# Side-chain replacements in a nanobody designed against a HicB family antitoxin

Target, a HicB family antitoxin from a Microbacterium sp. toxin-antitoxin system: MLVRVPIDHHNLYERKAEELGIPLGSWVTMQLAELYDLPIPEYIHEELAAAEQRRRADESRQELPMPRTA

Starting nanobody (VHH): QVQLQESGGGLVQAGGSLRLSCAVSGSVSNIATMGWYRQAPGKQREFVASISSSGNINYRDSVKGRFTISRDNAKNTVYLQMNSLKPEDTAVYYCNALLRGGRSRLLDNAYWGQGTQVTVSS

A model of the two together, with the target as the first chain:
Amino acid sequence: MLVRVPIDHHNLYERKAEELGIPLGSWVTMQLAELYDLPIPEYIHEELAAAEQRRRADESRQELPMPRTA
Amino acid sequence: QVQLQESGGGLVQAGGSLRLSCAVSGSVSNIATMGWYRQAPGKQREFVASISSSGNINYRDSVKGRFTISRDNAKNTVYLQMNSLKPEDTAVYYCNALLRGGRSRLLDNAYWGQGTQVTVSS
């Protein structure tokens, strides 16, 4: 499925997806699943879990002084 | 602010049962989907079960028929009844909540608990 959206709408959607740590397509799929009372696909649940694992790993590194780009 | 706290983990013999609870505190009027995940040592965190605000339920295949997810909206609590436990169910179990934004009504935020250890001995 291919859709066209205004650039400022696309930028907002991308930011929301990035905040959850999942691909934009997964973020859209999740919103539509919730809207239409469909089960969120298991692969999106796995992406959310992977994103949380990355966040926890990043928090552990951030407890040490580190350069931003290290 | 939203906080999740799991409870009900412990040590149990194979074939036994445990009931996990996850209490959600804070601004809880926007909770849409709640779920359970687990992570065994040396493995990635994996999906176990979810329940939407409308009662739509999903399970990973390996727990279907043995685990039951439910929610009590009055208490803002999700439960995982785990029956016929196997050693391969041993993991830290994490609660998750997906919340709608106040104005957007979209699933904007994900919150995770600290986890509760479940150990199933053979």
């Amino acid at each position: 499925m291919l859709v066209r959206v205004p650039i400022d709408h696309h930028n907002l959607y991308e930011r929301k997806a990035e905040e959850l740590g999942i691909p934009l397509g997964s973020w859209v799929t999740m919103q539509l699943a919730e809207l239409y009372d469909l089960p969120i696909p298991e692969y999106i649940h796995e992406e959310l879990a992977a994103a949380e694992q990355r966040r926890r790993a990043d928090e552990s590194r951030q407890e040490l002084p580190m350069p931003r780009t290290a | 602010q939203v906080q999740l706290q799991e409870s009900g983990g412990g040590l149990v013999q194979a074939g036994g049962s445990l009931r996990l609870s996850c209490a959600v505190s804070g601004s809880v009027s926007n909770i849409a989907t709640m779920g359970w995940y687990r992570q065994a040592p040396g493995k990635q965190r994996e999906f176990v079960a979810s329940i939407s605000s409308s009662g739509n339920i999903n399970y990973r295949d390996s727990v279907k028929g043995r685990f039951t997810i439910s929610r009590d909206n009055a208490k803002n609590t999700v439960y995982l009844q785990m029956n016929s436990l196997k050693p391969e169910d041993t993991a830290v179990y994490y609660c998750n909540a997906l919340l709608r934004g106040g104005r957007s009504r979209l699933l904007d935020n994900a919150y995770w608990g600290q986890g509760t250890q479940v150990t199933v001995s053979s």

The site is largely helical and rich in acidic residues. In the starting design, the binder's CDR3 lies against target Trp27, Met30, Gln31 and Glu34, while CDR2 meets the target loop from Asp37 to Ile40. The binder's framework covers the helix running from target Glu42 to Arg56. Residues are numbered sequentially along each chain, without an antibody numbering scheme.

All structures and outcomes here are computed, and none has been confirmed by experiment. Each design is built on, and compared with, the best one so far, called the current lead.

## CDR3 and the Met30 helix

Design 1 carries Leu107Ile. The original leucine rests against target Met30 and Glu34, and its backbone hydrogen-bonds to Gln31. With this replacement, the binder is expected to bind more tightly, and the design becomes the current lead. Isoleucine keeps the same partners, while binder Leu106 loses contact with target Trp27. The contacts do not explain the gain, although branching near the backbone may help hold the loop in a suitable shape.

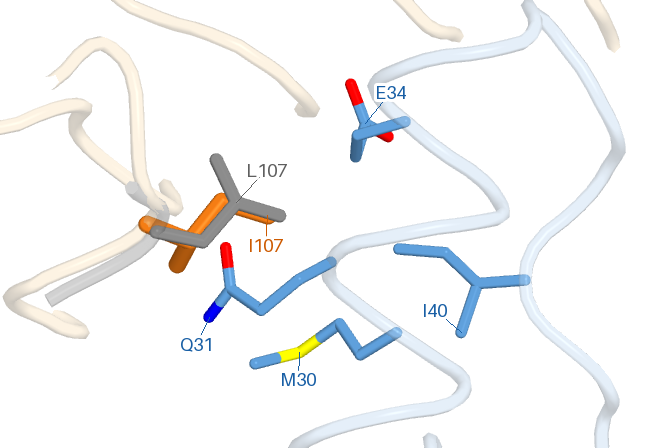
Leu107Ile beside target Met30, Gln31, Glu34 and Ile40, with the old side chain in gray, the new one in orange and target residues in blue. Here and below, any dashes link polar atoms that lie close in one sampled model; a bond that most other predictions lack is treated as absent in the text.

## CDR2 and the Asp37 loop

Design 2 makes Ser54Tyr, replacing a serine that hydrogen-bonds to target Asp37. The predicted grip on the target neither tightens nor loosens, so the lead stands. The tyrosine lies against Asp37, and binder Ser52 takes up a hydrogen bond to it. Binder Leu106 also regains target Trp27, and binder Asp108 pairs with target Lys16. The hydroxyl of Ser54 appears dispensable, perhaps because its neighbor can stand in.

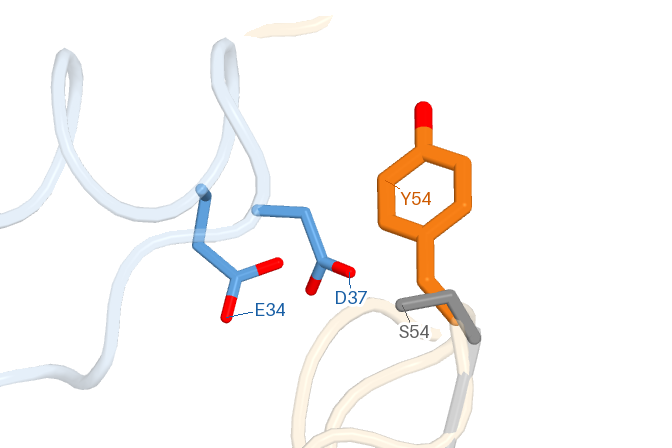
Ser54Tyr with target Glu34 and Asp37.

Design 3 combines Ala32Pro in CDR1, Ser52Lys in CDR2 and Leu98Thr in CDR3. The alanine and serine only graze target Glu34, the serine also Asp37, while the leucine contacts target Leu48. Binding drops sharply in the model, and the design is set aside. Lys52 forms a salt bridge with target Asp37 and hydrogen-bonds to the backbone of Ala33 and Leu38, and Pro32 stays marginal. Thr98 hardly reaches target Leu48, however, and binder Thr33 loses its hydrogen bond to target Glu34. These losses may outweigh the new polar contacts, but no single replacement can be blamed.

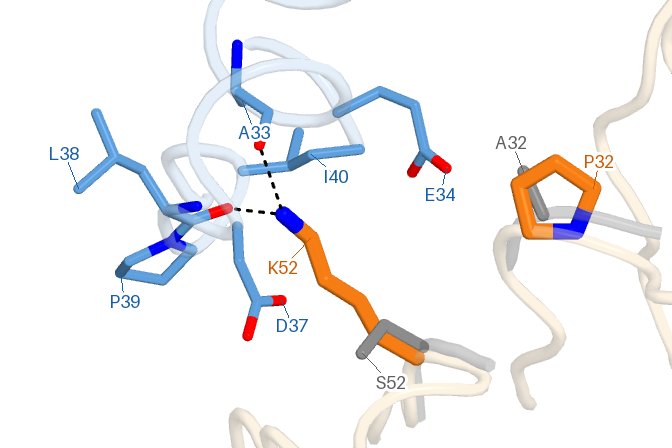
Ser52Lys and Ala32Pro near target Ala33, Glu34, Asp37 and Leu38.

Design 4 introduces Asn56Met, where the asparagine hydrogen-bonds to the backbone of target Asp37. Predicted binding is preserved, and the lead is unchanged. Methionine lies across target Asp37 and Pro39, suggesting that nonpolar contact can substitute for the hydrogen bond.

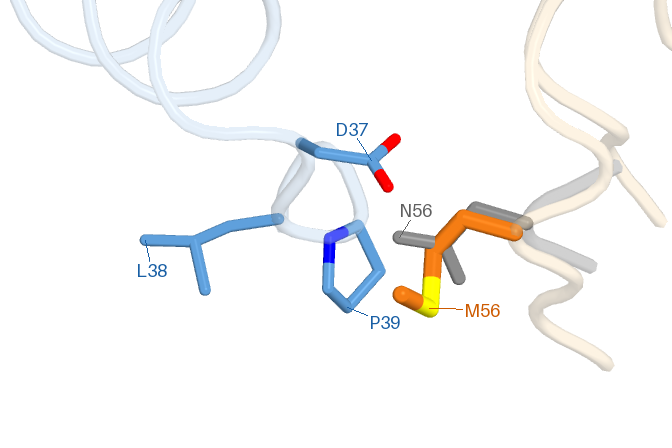
Asn56Met with target Asp37, Leu38 and Pro39.

Design 5 replaces the same asparagine through Asn56Gly, again giving up the side chain that bonds to the target backbone. This is predicted to destabilize the complex, and glycine is not kept. It makes no lasting target contact, and new contacts from binder Ala32 to target Glu34 and binder Thr33 to target Ile40 do not compensate. Position 56 probably needs a side chain to engage the target loop, and glycine may also make CDR2 more flexible.

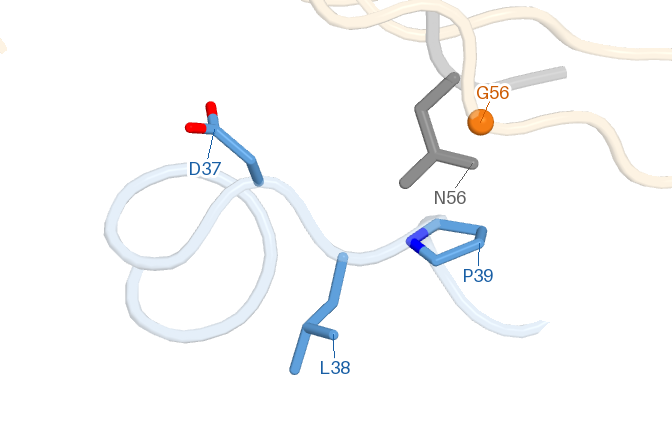
Asn56Gly with target Asp37, Leu38 and Pro39.

Design 6 joins Ser54Arg with Asp108Ala and Ala110Val in CDR3. Ser54 hydrogen-bonds to target Asp37; the other two residues only brush target Leu20, and the aspartate also Lys16. Judged against the current lead, the modelled hold is firmer, and all three replacements are carried forward. Arg54 lies against target Asp37, while Ala108 and Val110 remain peripheral. Binder Ser52 gains a hydrogen bond to target Asp37, although binder Ser50 and Asn58 lose theirs to the target and binder Leu98 eases off target Leu48. Adding a positive charge and removing a negative one plausibly suits this acidic surface, but the individual contributions are unresolved.

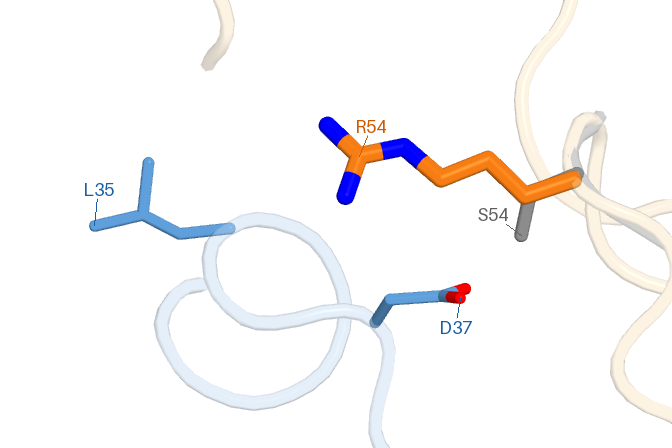
Ser54Arg with target Leu35 and Asp37.

Design 7 makes Asn56Val in this new lead, where the asparagine still bonds to the backbone of target Asp37. With valine, the binder is expected to bind more tightly, and this design takes the lead. Val56 sits against target Asp37 and Pro39. Binder Ser50 and Asn58 recover their hydrogen bonds, to target His45 and the Ile40 backbone respectively, while binder Ser52 releases target Asp37. Methionine reached the same partners without a gain, so the compact, less flexible valine may fit better, although the two were tested in different leads.

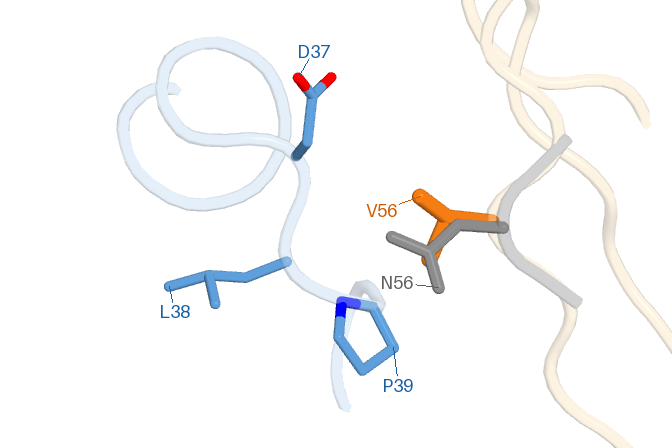
Asn56Val with target Asp37, Leu38 and Pro39.

## CDR3 and the margins of the site

Design 8 combines Ser52Asn, Tyr59His and Ile107Ala. Ser52 and Tyr59 are in faint contact with target Glu34 and Glu42 respectively, whereas Ile107 is seated on target Met30 and Glu34. The predicted grip loosens, and the lead is retained. Asn52 hydrogen-bonds to target Asp37, and His59 has no stable partner. Ala107 keeps the backbone bond to target Gln31 but loses the side-chain packing, while binder Leu98 now meets target Met30. Shortening residue 107 is a plausible cause, though it is not tested alone.

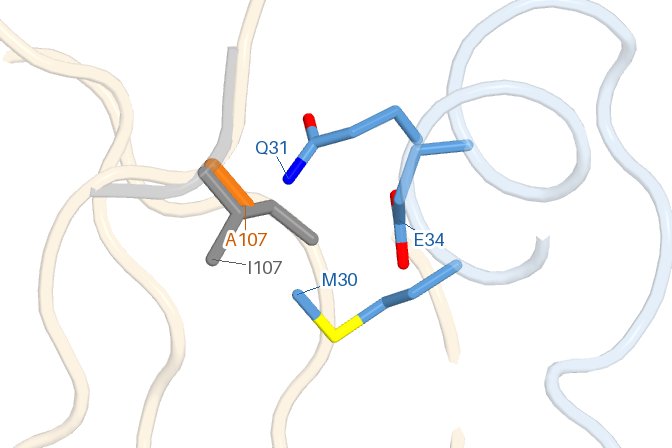
Ile107Ala with target Met30, Gln31 and Glu34.

Design 9 carries Arg103Val, at a CDR3 position with no persistent target contact. Binding holds steady in the model, and the arginine stays. Valine is equally out of reach, which suggests that a positive charge does little this far from the target.

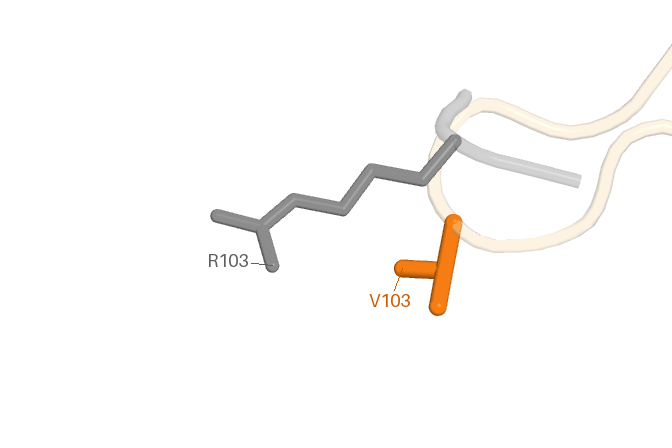
Arg103Val, with no target residue close enough to be drawn.

Design 10 makes Asn109Ala, where the asparagine only skims target Leu20. Computed binding is preserved, leaving the lead as it is. Alanine makes the same faint contact, so the amide probably contributes little.

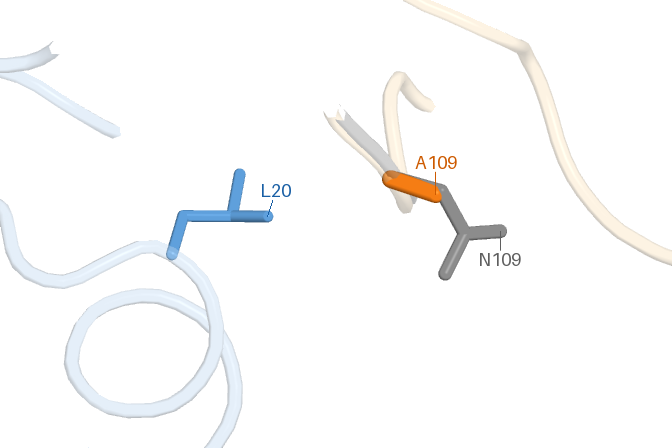
Asn109Ala with target Leu20.

Design 11 introduces Tyr59Lys, replacing a tyrosine at the fringe of target Glu42. The predicted stability of the complex is unchanged, and lysine is not adopted. It remains just as marginal to Glu42. Binder Arg60 gains a salt bridge with target Glu46, and binder Phe47 and Ser50 settle against target Glu46 and His45, without net benefit. Position 59 seems too peripheral for its charge to count.

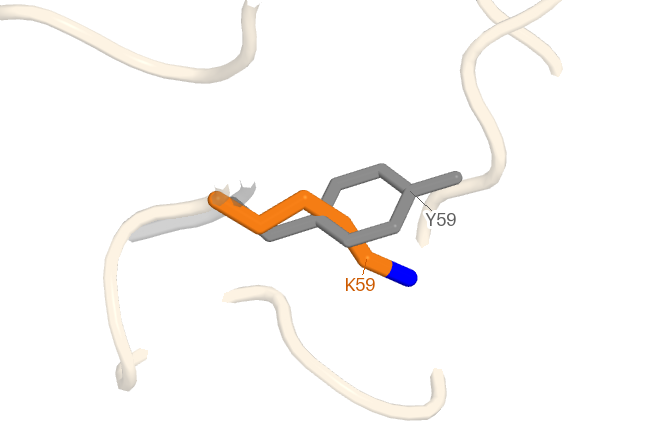
Tyr59Lys, with no target residue near enough to be shown.

## CDR2 between Glu34 and His45

Design 12 makes Ser52Arg alone, at the serine that lightly touches target Glu34. Judged against the current lead, the modelled hold is looser, so serine remains. Arginine presses against Glu34 and forms a salt bridge with it, but the hydrogen bond from binder Thr33 to that glutamate disappears, as it did in the design containing Lys52. A long basic side chain here may displace an existing interaction, at a glutamate that binder Arg100 already pairs with.

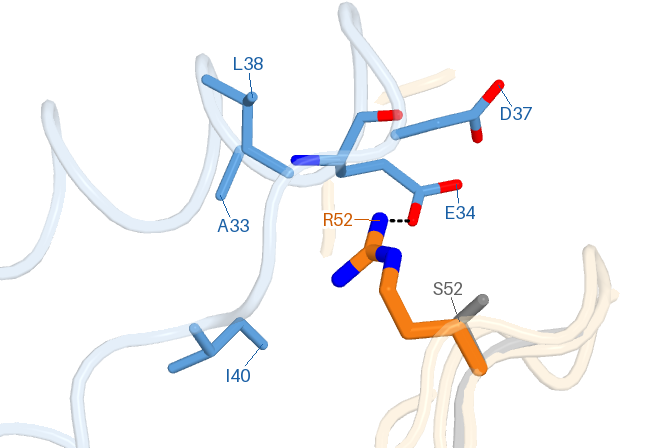
Ser52Arg near target Ala33, Glu34, Asp37, Leu38 and Ile40.

Design 13 carries Asn58Ala, removing a side chain that hydrogen-bonds to the backbone of target Ile40. The binder is expected to bind just as tightly, and the lead stands. Alanine scarcely reaches target Pro39, while binder Arg60 forms a salt bridge with target Glu42. Either the original bond is worth little or the new pairing offsets its loss.

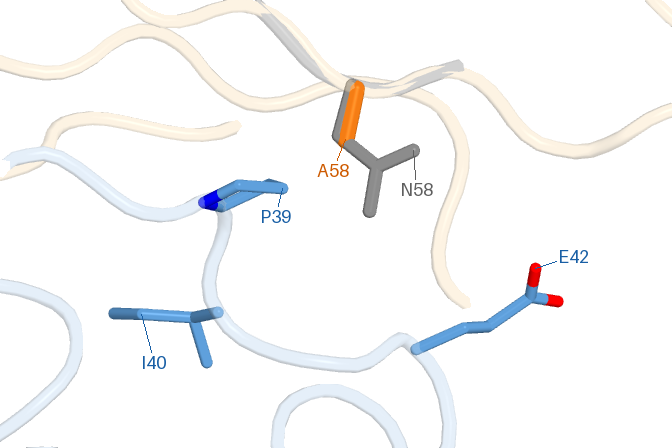
Asn58Ala with target Pro39, Ile40 and Glu42.

Design 14 lengthens the same Ile40-bonded asparagine through Asn58Gln. The computed grip neither tightens nor loosens, and asparagine is retained. Glutamine keeps the backbone bond, adds a hydrogen bond to target His45 and lies against Pro39. Together with the alanine result, this suggests a tolerant position where additional contacts bring little.

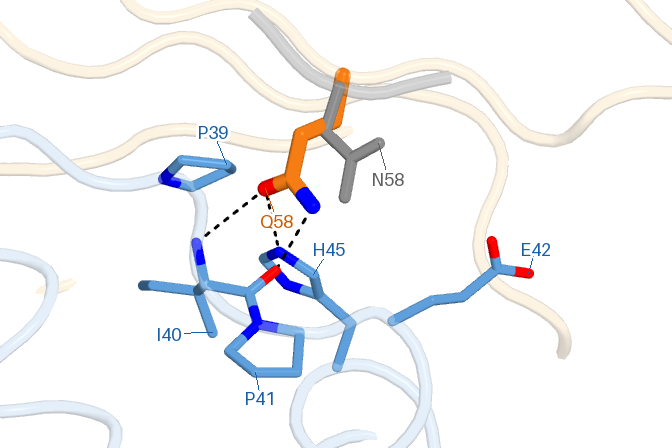
Asn58Gln with target Pro39, Ile40 and His45.

Design 15 makes Ser50Asp, at a serine that hydrogen-bonds to target His45. Binding drops in the model, and the design is discarded. Aspartate keeps that bond and packs against the histidine, but binder Asn58 loses its bond to target Ile40. Since Ala58 tolerates that loss, a likelier cost is placing a partly buried negative charge against an acidic target.

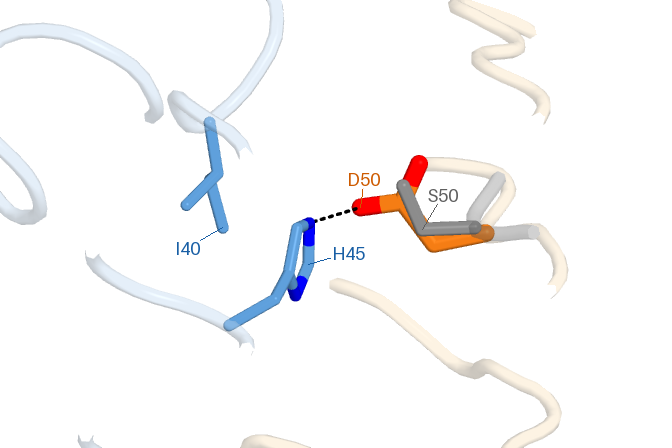
Ser50Asp with target Ile40 and His45.

## CDR3 and the Met30, Ile40 and Leu48 patch

Design 16 combines Leu98Ala, Ile107Leu and Asn109Asp. In the lead, Leu98 lightly touches target Met30, Ile40 and Leu48, Ile107 rests on Met30 and Glu34, and Asn109 grazes Leu20. Predicted binding is severely impaired, and none of the three is kept. Ala98 loses touch with the target, Leu107 contacts Met30, Gln31 and Glu34, and Asp109 stays peripheral. Leu107 undoes the gain of design 1, while a gap at position 98 and the added negative charge may deepen the loss.

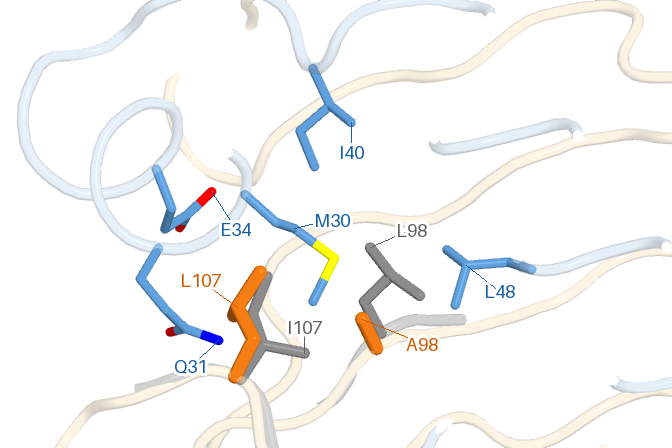
Ile107Leu and Leu98Ala with target Met30, Gln31, Glu34, Ile40 and Leu48.

Design 17 combines Leu98Met, Ile107Tyr and Val110Leu. Leu98 and Ile107 start with the contacts just described, and Val110 brushes target Leu20 and Leu48. The combination is predicted to destabilize the complex strongly, and the lead is kept. Met98 packs against target Met30 and Ile40. Tyr107 retains Met30 and the backbone bond to Gln31 but loses Glu34. Leu110 now contacts target Leu48, which binder Trp112 gives up. The bulkier set may overfill this patch, though the effects cannot be separated.

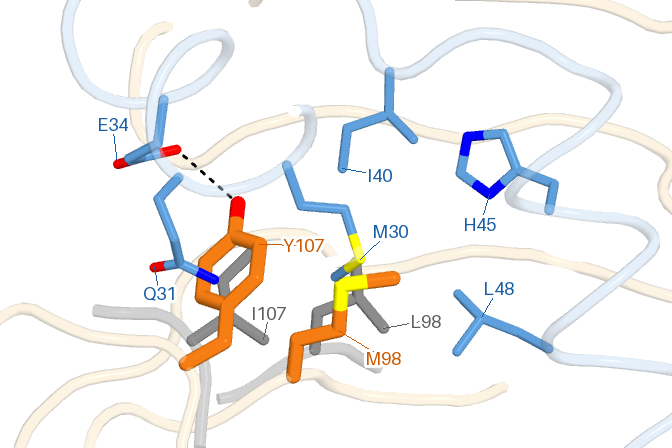
Ile107Tyr and Leu98Met with target Met30, Gln31, Glu34, Ile40 and Leu48.

## The assembled interface

The best design overall is design 7, carrying Ser54Arg, Asn56Val, Leu107Ile, Asp108Ala and Ala110Val. It is predicted to bind far better than the starting nanobody, and its interface is modelled with confidence.

Final sequence: QVQLQESGGGLVQAGGSLRLSCAVSGSVSNIATMGWYRQAPGKQREFVASISSRGVINYRDSVKGRFTISRDNAKNTVYLQMNSLKPEDTAVYYCNALLRGGRSRLIANVYWGQGTQVTVSS

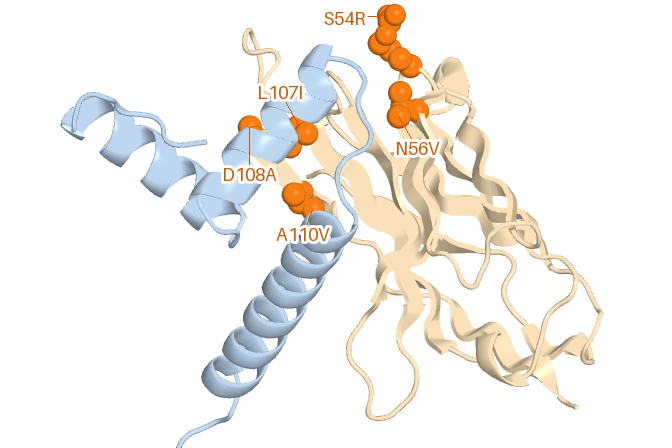
The final complex, with the target in pale blue, the binder in pale orange and side chains that differ from the start as orange spheres.

The predictions favor compact, branched nonpolar residues at two binder positions: Ile107 against target Met30 and Glu34, and Val56 against target Asp37 and Pro39. Around them, binder Thr33 and Arg100 engage target Glu34, Arg54 forms a salt bridge with target Asp37 in the final model, and a neutral Ser50 hydrogen-bonds to target His45. Binder Tyr37, Arg45, Phe47 and Trp112 cover the target helix from Glu42 to Gln53, although their importance is untested.

Binder positions 58, 59, 103 and 109 tolerate the single replacements tried. The predictions disfavor glycine at 56, aspartate at 50 and a long basic residue at 52, even one that forms a salt bridge. Every combination that replaces Leu98 or Ile107 also fares worse, so both are best retained. Despite the target's acidity, added positive charge appears useful only where it reaches the surface without displacing an existing partner.